The binder, a nanobody, covers a helical surface of a lysozyme inhibitor LprI family protein from Thiofilum, where hydrophobic side chains lie beside polar and charged ones.

Target sequence: MRILWGGLLWLTLSSYAGAANLNCTEIEKFSDDDSAIDLCLKQANDTLNRNYEQLQKRYKTSREKSTALLNMQIAWLALREAQCDLAGYNAQTKNSLMRTAQRCVVKMTLKRAHELREMP

Starting nanobody: EVQLVESGGGVVQPGGSLRLSCAASGSTSRVLIMAWYRQAPGKQRELVALITSSGYILSADSVKGRFTISRVNAKDTVYLQMNSLRPEDTALYYCYMLKIAGGELKDYWGQGTLVTVSS

Predicted structure:
Amino acid sequence: MRILWGGLLWLTLSSYAGAANLNCTEIEKFSDDDSAIDLCLKQANDTLNRNYEQLQKRYKTSREKSTALLNMQIAWLALREAQCDLAGYNAQTKNSLMRTAQRCVVKMTLKRAHELREMP
Amino acid sequence: EVQLVESGGGVVQPGGSLRLSCAASGSTSRVLIMAWYRQAPGKQRELVALITSSGYILSADSVKGRFTISRVNAKDTVYLQMNSLRPEDTALYYCYMLKIAGGELKDYWGQGTLVTVSS
């Protein structure tokens, strides 16, 4: 019996017993779990890198497009770090500053990875 | 005010290794990105590798698998481990830092350290 991959994965139990298949788009539900945050940082960054590399391969034969792609990526990374620095200032406590910034990175990176996948 | 000082450049044979270091003096709070750039004679300066404050690494395609950027947790030193060096890696290598200083987004450049790869 085959179940649709996307829909049913989102219905799995939200316990850490299933941590290998965390839904990192819902990182705020795991806000104080450093292990979940670290896993989601890795997954988000790996997805971003994979989608960026697909663009690199696509533009490989054009020096101008490859340069523009690299410049775009550098600028976006700078934006992400600055925006999540701001998010850290909005943390409820000094001890939660790092986690708040890290969750910001997860959310921005997953959204951006999707955007990179959709670029021509 | 931040000053960046590179070290570890030199002359090496093809296939050899070098480790570049960049020491930052001054305040390193609110660092967003640290990076290595290089410029060969007659060419534009190009990114070699960067590391974000959150630990993400972006490397130029030409150095992937051969060069590794890293930083010490104290945030005042970044390294570039360069393996399997090729003559085309010959360049002046610059340390770069992007940070928020005095409420402004500022960048800082080192003076550069020369890497020469030749027989």

All structures are computed, and every shift in binding is a prediction rather than a measurement. Numbering runs sequentially along each chain, not by an antibody scheme, and all changes are in the binder.

## Variant 1

Problem: Binder Y56, in CDR2, rests against target N45, L48 and L77. What does Y to T at position 56 do?

Solution: Predicted binding is stronger, and this becomes the current lead. Threonine still touches L77 and hydrogen-bonds to target N45 and R80, while binder I57's backbone bonds to target N49. These bonds probably outweigh the lost packing.

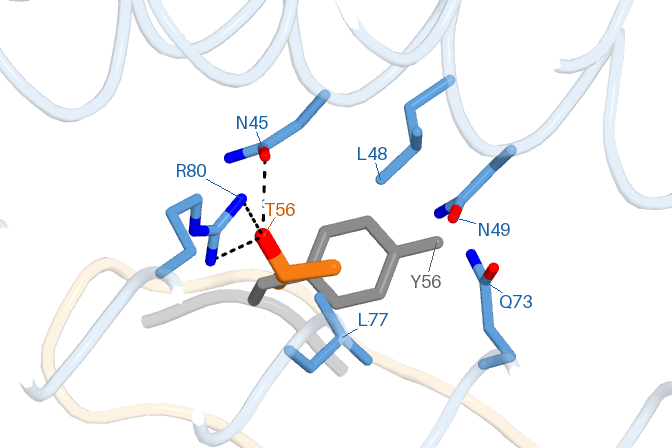
Y to T at position 56 (old side chain gray, new orange), with target N45, L77 and R80 in blue. Throughout, dashed lines are the polar contacts of just the one model drawn; some don't hold up in repeat predictions, and the text doesn't count them.

## Variant 2

Problem: Binder S54 hydrogen-bonds to target R80 and E81; binder L58 nestles among target Y52, L70, Q73 and L77. What about S to R at position 54 with L to F at position 58?

Solution: Predicted binding is far weaker. No reliable complex emerges; either larger side chain might crowd the interface.

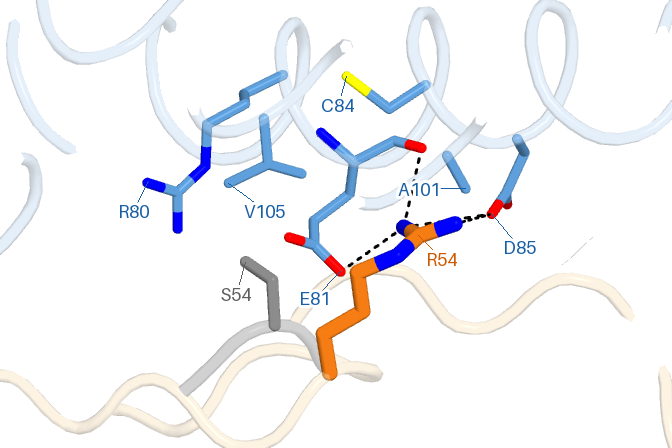
S to R at position 54, near target R80 and E81.

## Variant 3

Problem: Binder T56 bonds to target N45 and R80 and touches L77. How does T to E at position 56 fare?

Solution: It is expected to reduce affinity sharply. Glutamate merely touches N45, and both hydrogen bonds vanish. Despite the nearby arginine, a charge seems to fit poorly.

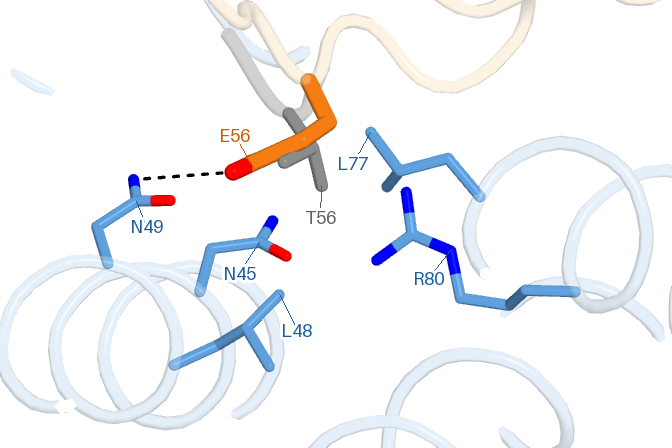
T to E at position 56, near target N45 and R80.

## Variant 4

Problem: Starting from those same threonine contacts, what about T to I at position 56?

Solution: Predicted binding is much weaker, with no dependable placement. Isoleucine branches like threonine but lacks its hydroxyl, suggesting that group matters.

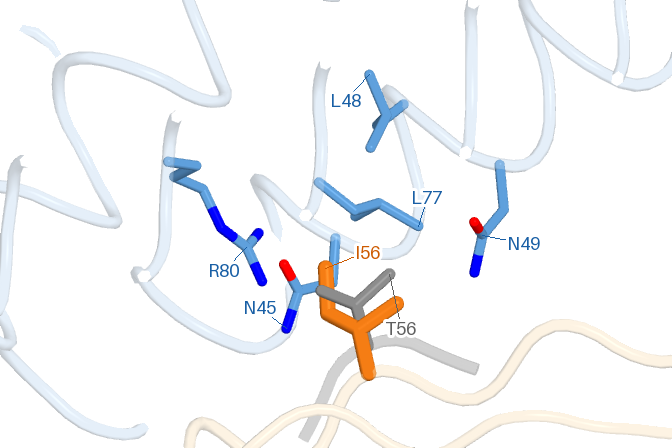
T to I at position 56, near target N45, L77 and R80.

## Variant 5

Problem: Binder S53 hydrogen-bonds to target E81, and I100 in CDR3 grazes target D85. What follows S to R at position 53 with I to S at position 100?

Solution: The pair is expected to enhance affinity and is carried forward. R53 trades the E81 bonds for contact with target M98, and S100 hydrogen-bonds to D85. A hydroxyl plausibly suits that acid, though either change could be responsible.

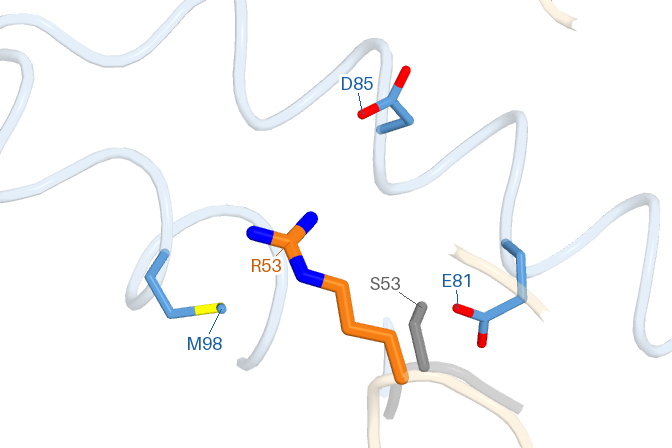
S to R at position 53, near target E81, D85 and M98.

## Variant 6

Problem: Binder L58 now also reaches target I74; in CDR3, A101 brushes target Y89 and G103's backbone bonds to it. What about L to I at position 58, A to P at position 101 and G to R at position 103?

Solution: Predicted binding is far weaker. I58 retains only target Q73 and L77, and both CDR3 positions lose steady contact. Either loss could matter.

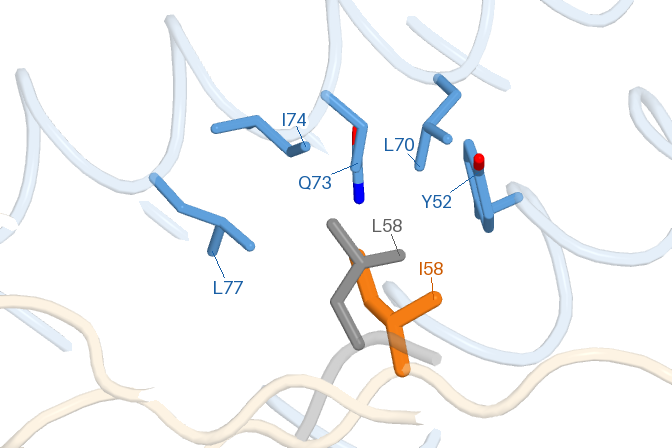
L to I at position 58, near target Y52, L70 and L77.

## Variant 7

Problem: L32 in CDR1 lies against target E81 and D85; binder L50 skims target I74 and L77, and binder I57 skims target N49. What follows L to H at position 32, L to V at position 50 and I to L at position 57?

Solution: Together they are expected to reduce affinity greatly. Without a trustworthy structure, contacts cannot explain why.

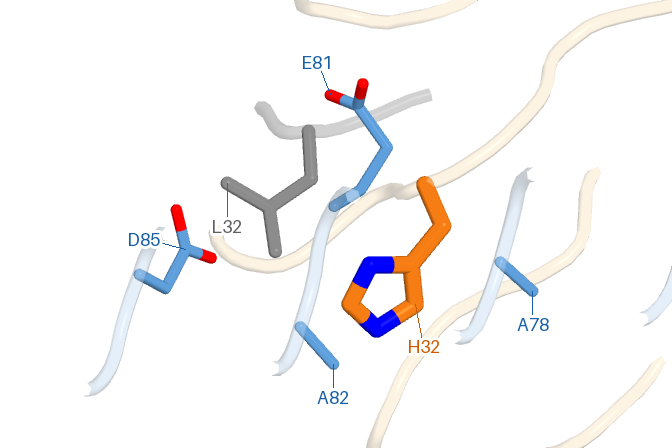
L to H at position 32, near target E81 and D85.

## Variant 8

Problem: I33 in CDR1 touches target A78 and E81; binder T56 bonds to target N45 and R80. What about I to M at position 33 with T to Y at position 56?

Solution: Predicted binding is essentially unchanged, so the current lead stays. M33 meets target L77 and A78, while Y56 packs broadly and bonds to target Q73. Gains may offset the lost threonine bonds.

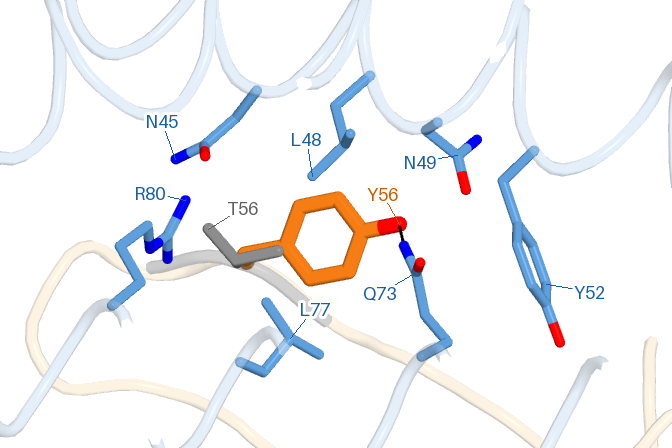
T to Y at position 56, near target N45, Q73 and L77.

## Variant 9

Problem: Binder L50, in CDR2, lightly contacts target I74 and L77; binder S54 bonds to target R80 and touches V105. What follows L to K at position 50 with S to R at position 54?

Solution: Predicted binding is much weaker. The nanobody sits differently, with salt bridges from K50 to target D38 and R54 to target D85. These apparently cannot replace the original fit.

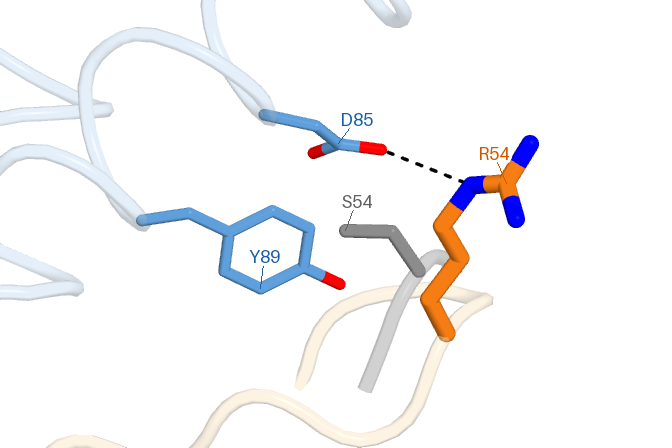
S to R at position 54, near target D85 and Y89, with the old binder overlaid on the new pose.

## Variant 10

Problem: R30 in CDR1 salt-bridges target D85 and bonds to Y89. Binder L50 grazes target I74 and L77, and CDR3's L105 grazes target A82 and D85. What about R to V at position 30, L to Q at position 50 and L to P at position 105?

Solution: Expected affinity drops steeply. V30 and P105 make no lasting contact, and Q50 stays marginal. The lost salt bridge is a plausible contributor.

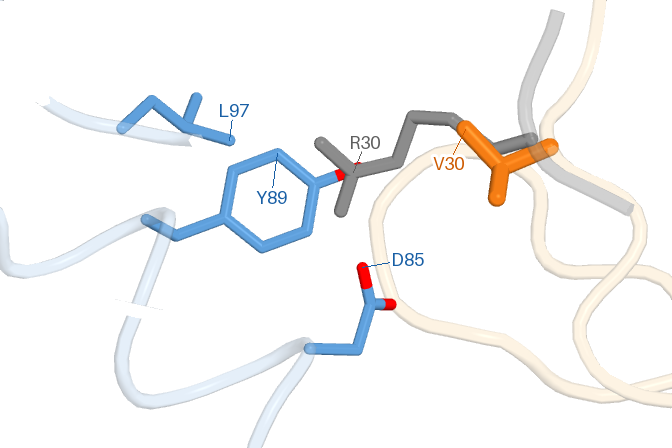
R to V at position 30, near target D85 and Y89.

## Variant 11

Problem: Binder L50 borders the target's I74 and L77 patch, which binder L58 covers. What follows L to F at position 50 with L to W at position 58?

Solution: Predicted binding is far weaker. F50 settles onto the patch, but W58 leaves it, touching target Y52 and Q56. Tryptophan may be too bulky.

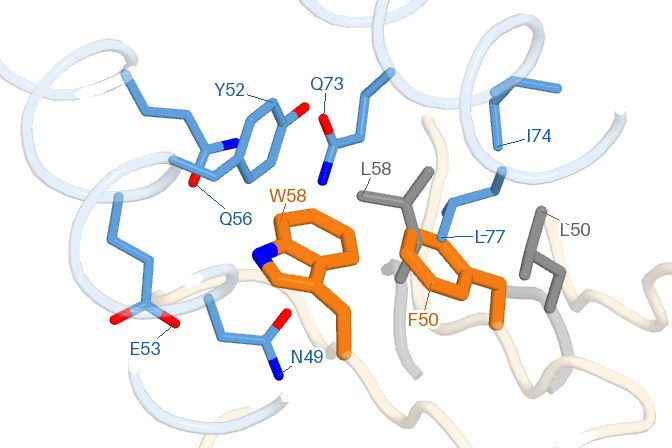
L to W at position 58 and L to F at position 50, near target Y52, I74 and L77.

## Variant 12

Problem: Binder S54 and T56 bond to target R80; T56 also bonds to target N45, which binder G55 brushes. What about S to H at position 54, G to S at position 55 and T to Y at position 56?

Solution: Predicted binding is stronger, and all three enter the current lead. H54 bonds to target E81 and, through backbone, N45; Y56 packs broadly and bonds to target N49 and Q73; S55 remains peripheral. Binder T52 also gains an E81 bond. The wider network probably helps, though no change is isolated.

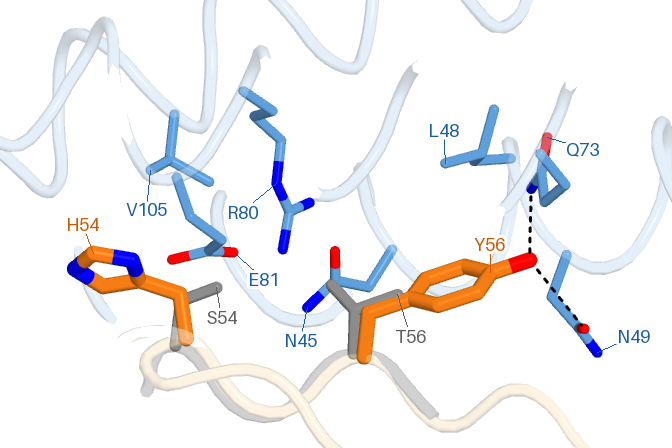
T to Y at position 56 and S to H at position 54, near target N49, Q73 and E81.

## Variant 13

Problem: Binder I33 touches target A78, binder H54 bonds to target N45 and E81, and binder S100 to target D85. What follows I to F at position 33, H to S at position 54 and S to N at position 100?

Solution: They are expected to reduce affinity. F33 keeps A78, S54 bonds to target N45 and R80, and N100 only grazes D85. Lost bonds to the acids may outweigh binder R53's new salt bridge with E81.

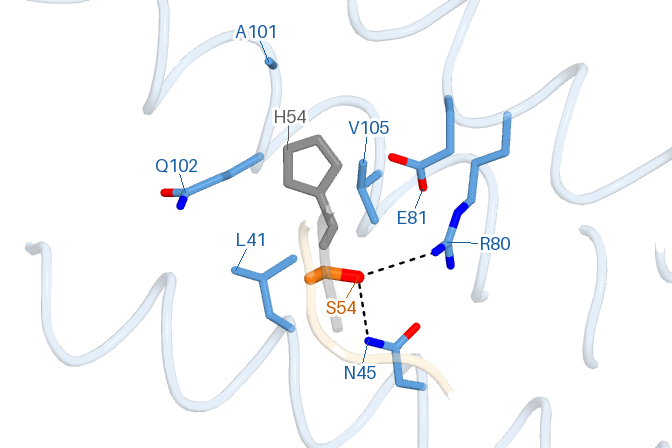
H to S at position 54, near target N45, R80 and E81.

## Variant 14

Problem: Binder L58 contacts target Y52, L70, Q73 and L77; CDR3's G102 skims target Y89. What about L to F at position 58 with G to L at position 102?

Solution: Predicted binding is much weaker. L102 finds no stable partner, and F58, like tryptophan, reaches only target Y52 and Q56, suggesting rings fit poorly here.

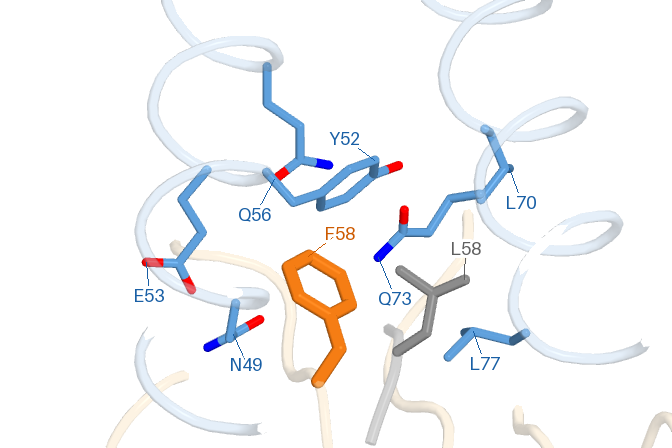
L to F at position 58, near target Y52, Q56 and L77.

## Variant 15

Problem: Binder Y56 lies along target N45, L48 and L77 and bonds to N49 and Q73. How does Y to K at position 56 fare?

Solution: It is expected to reduce affinity severely, and no convincing complex forms. Lysine replaces ring and hydroxyl with a charge that is probably costly to bury.

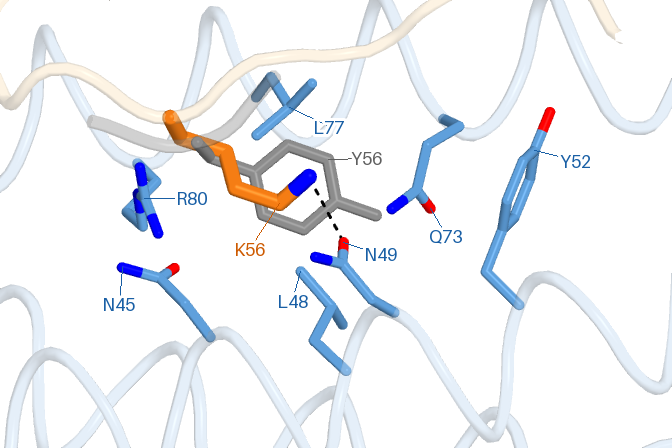
Y to K at position 56, near target N49, Q73 and L77.

## Variant 16

Problem: Binder Y56 has those same contacts, and binder G102 skims target Y89. What follows Y to K at position 56 with G to L at position 102?

Solution: Predicted binding is again far weaker, with placement uncertain. The lysine alone likely suffices to explain it.

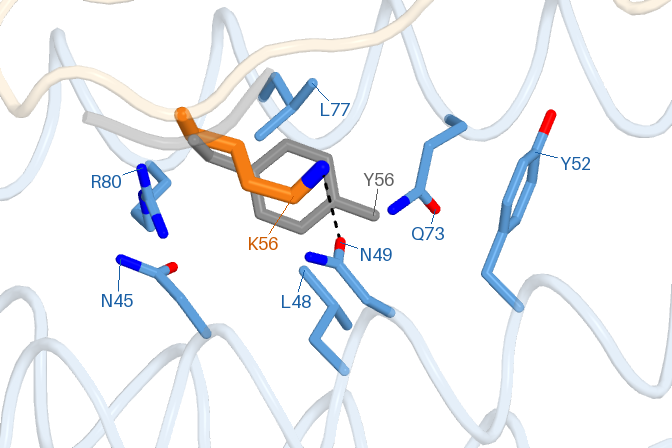
Y to K at position 56, near target N45, L48 and Q73.

## The best design

Variant 12 is best overall, with far stronger predicted binding than the start. It carries the new residues R53, H54, S55 and S100, with position 56 back to tyrosine.

Final nanobody: EVQLVESGGGVVQPGGSLRLSCAASGSTSRVLIMAWYRQAPGKQRELVALITRHSYILSADSVKGRFTISRVNAKDTVYLQMNSLRPEDTALYYCYMLKSAGGELKDYWGQGTLVTVSS

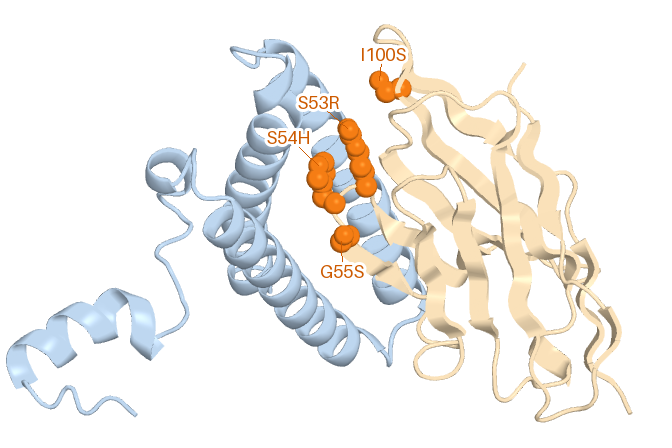
The final complex, with target pale blue, binder pale orange and side chains differing from the start as orange spheres.

## What this target wants

The predictions favor an interface centered on CDR2: leucine at 58 against target Y52, L70, Q73 and L77; an uncharged, hydroxyl-bearing tyrosine or threonine at 56; and hydrogen-bonding side chains at 52 and 54 facing target E81. In the final model, binder R30 and R53 salt-bridge target D85, and binder S100 hydrogen-bonds to it. Binder L32, I33 and L47 add nonpolar packing, while framework K64 pairs with target E53.

The predictions disfavor glutamate, lysine or isoleucine at 56. They also caution against replacing the binder's L58, L50 or R30, or placing arginine at 54, although those changes appear only alongside others.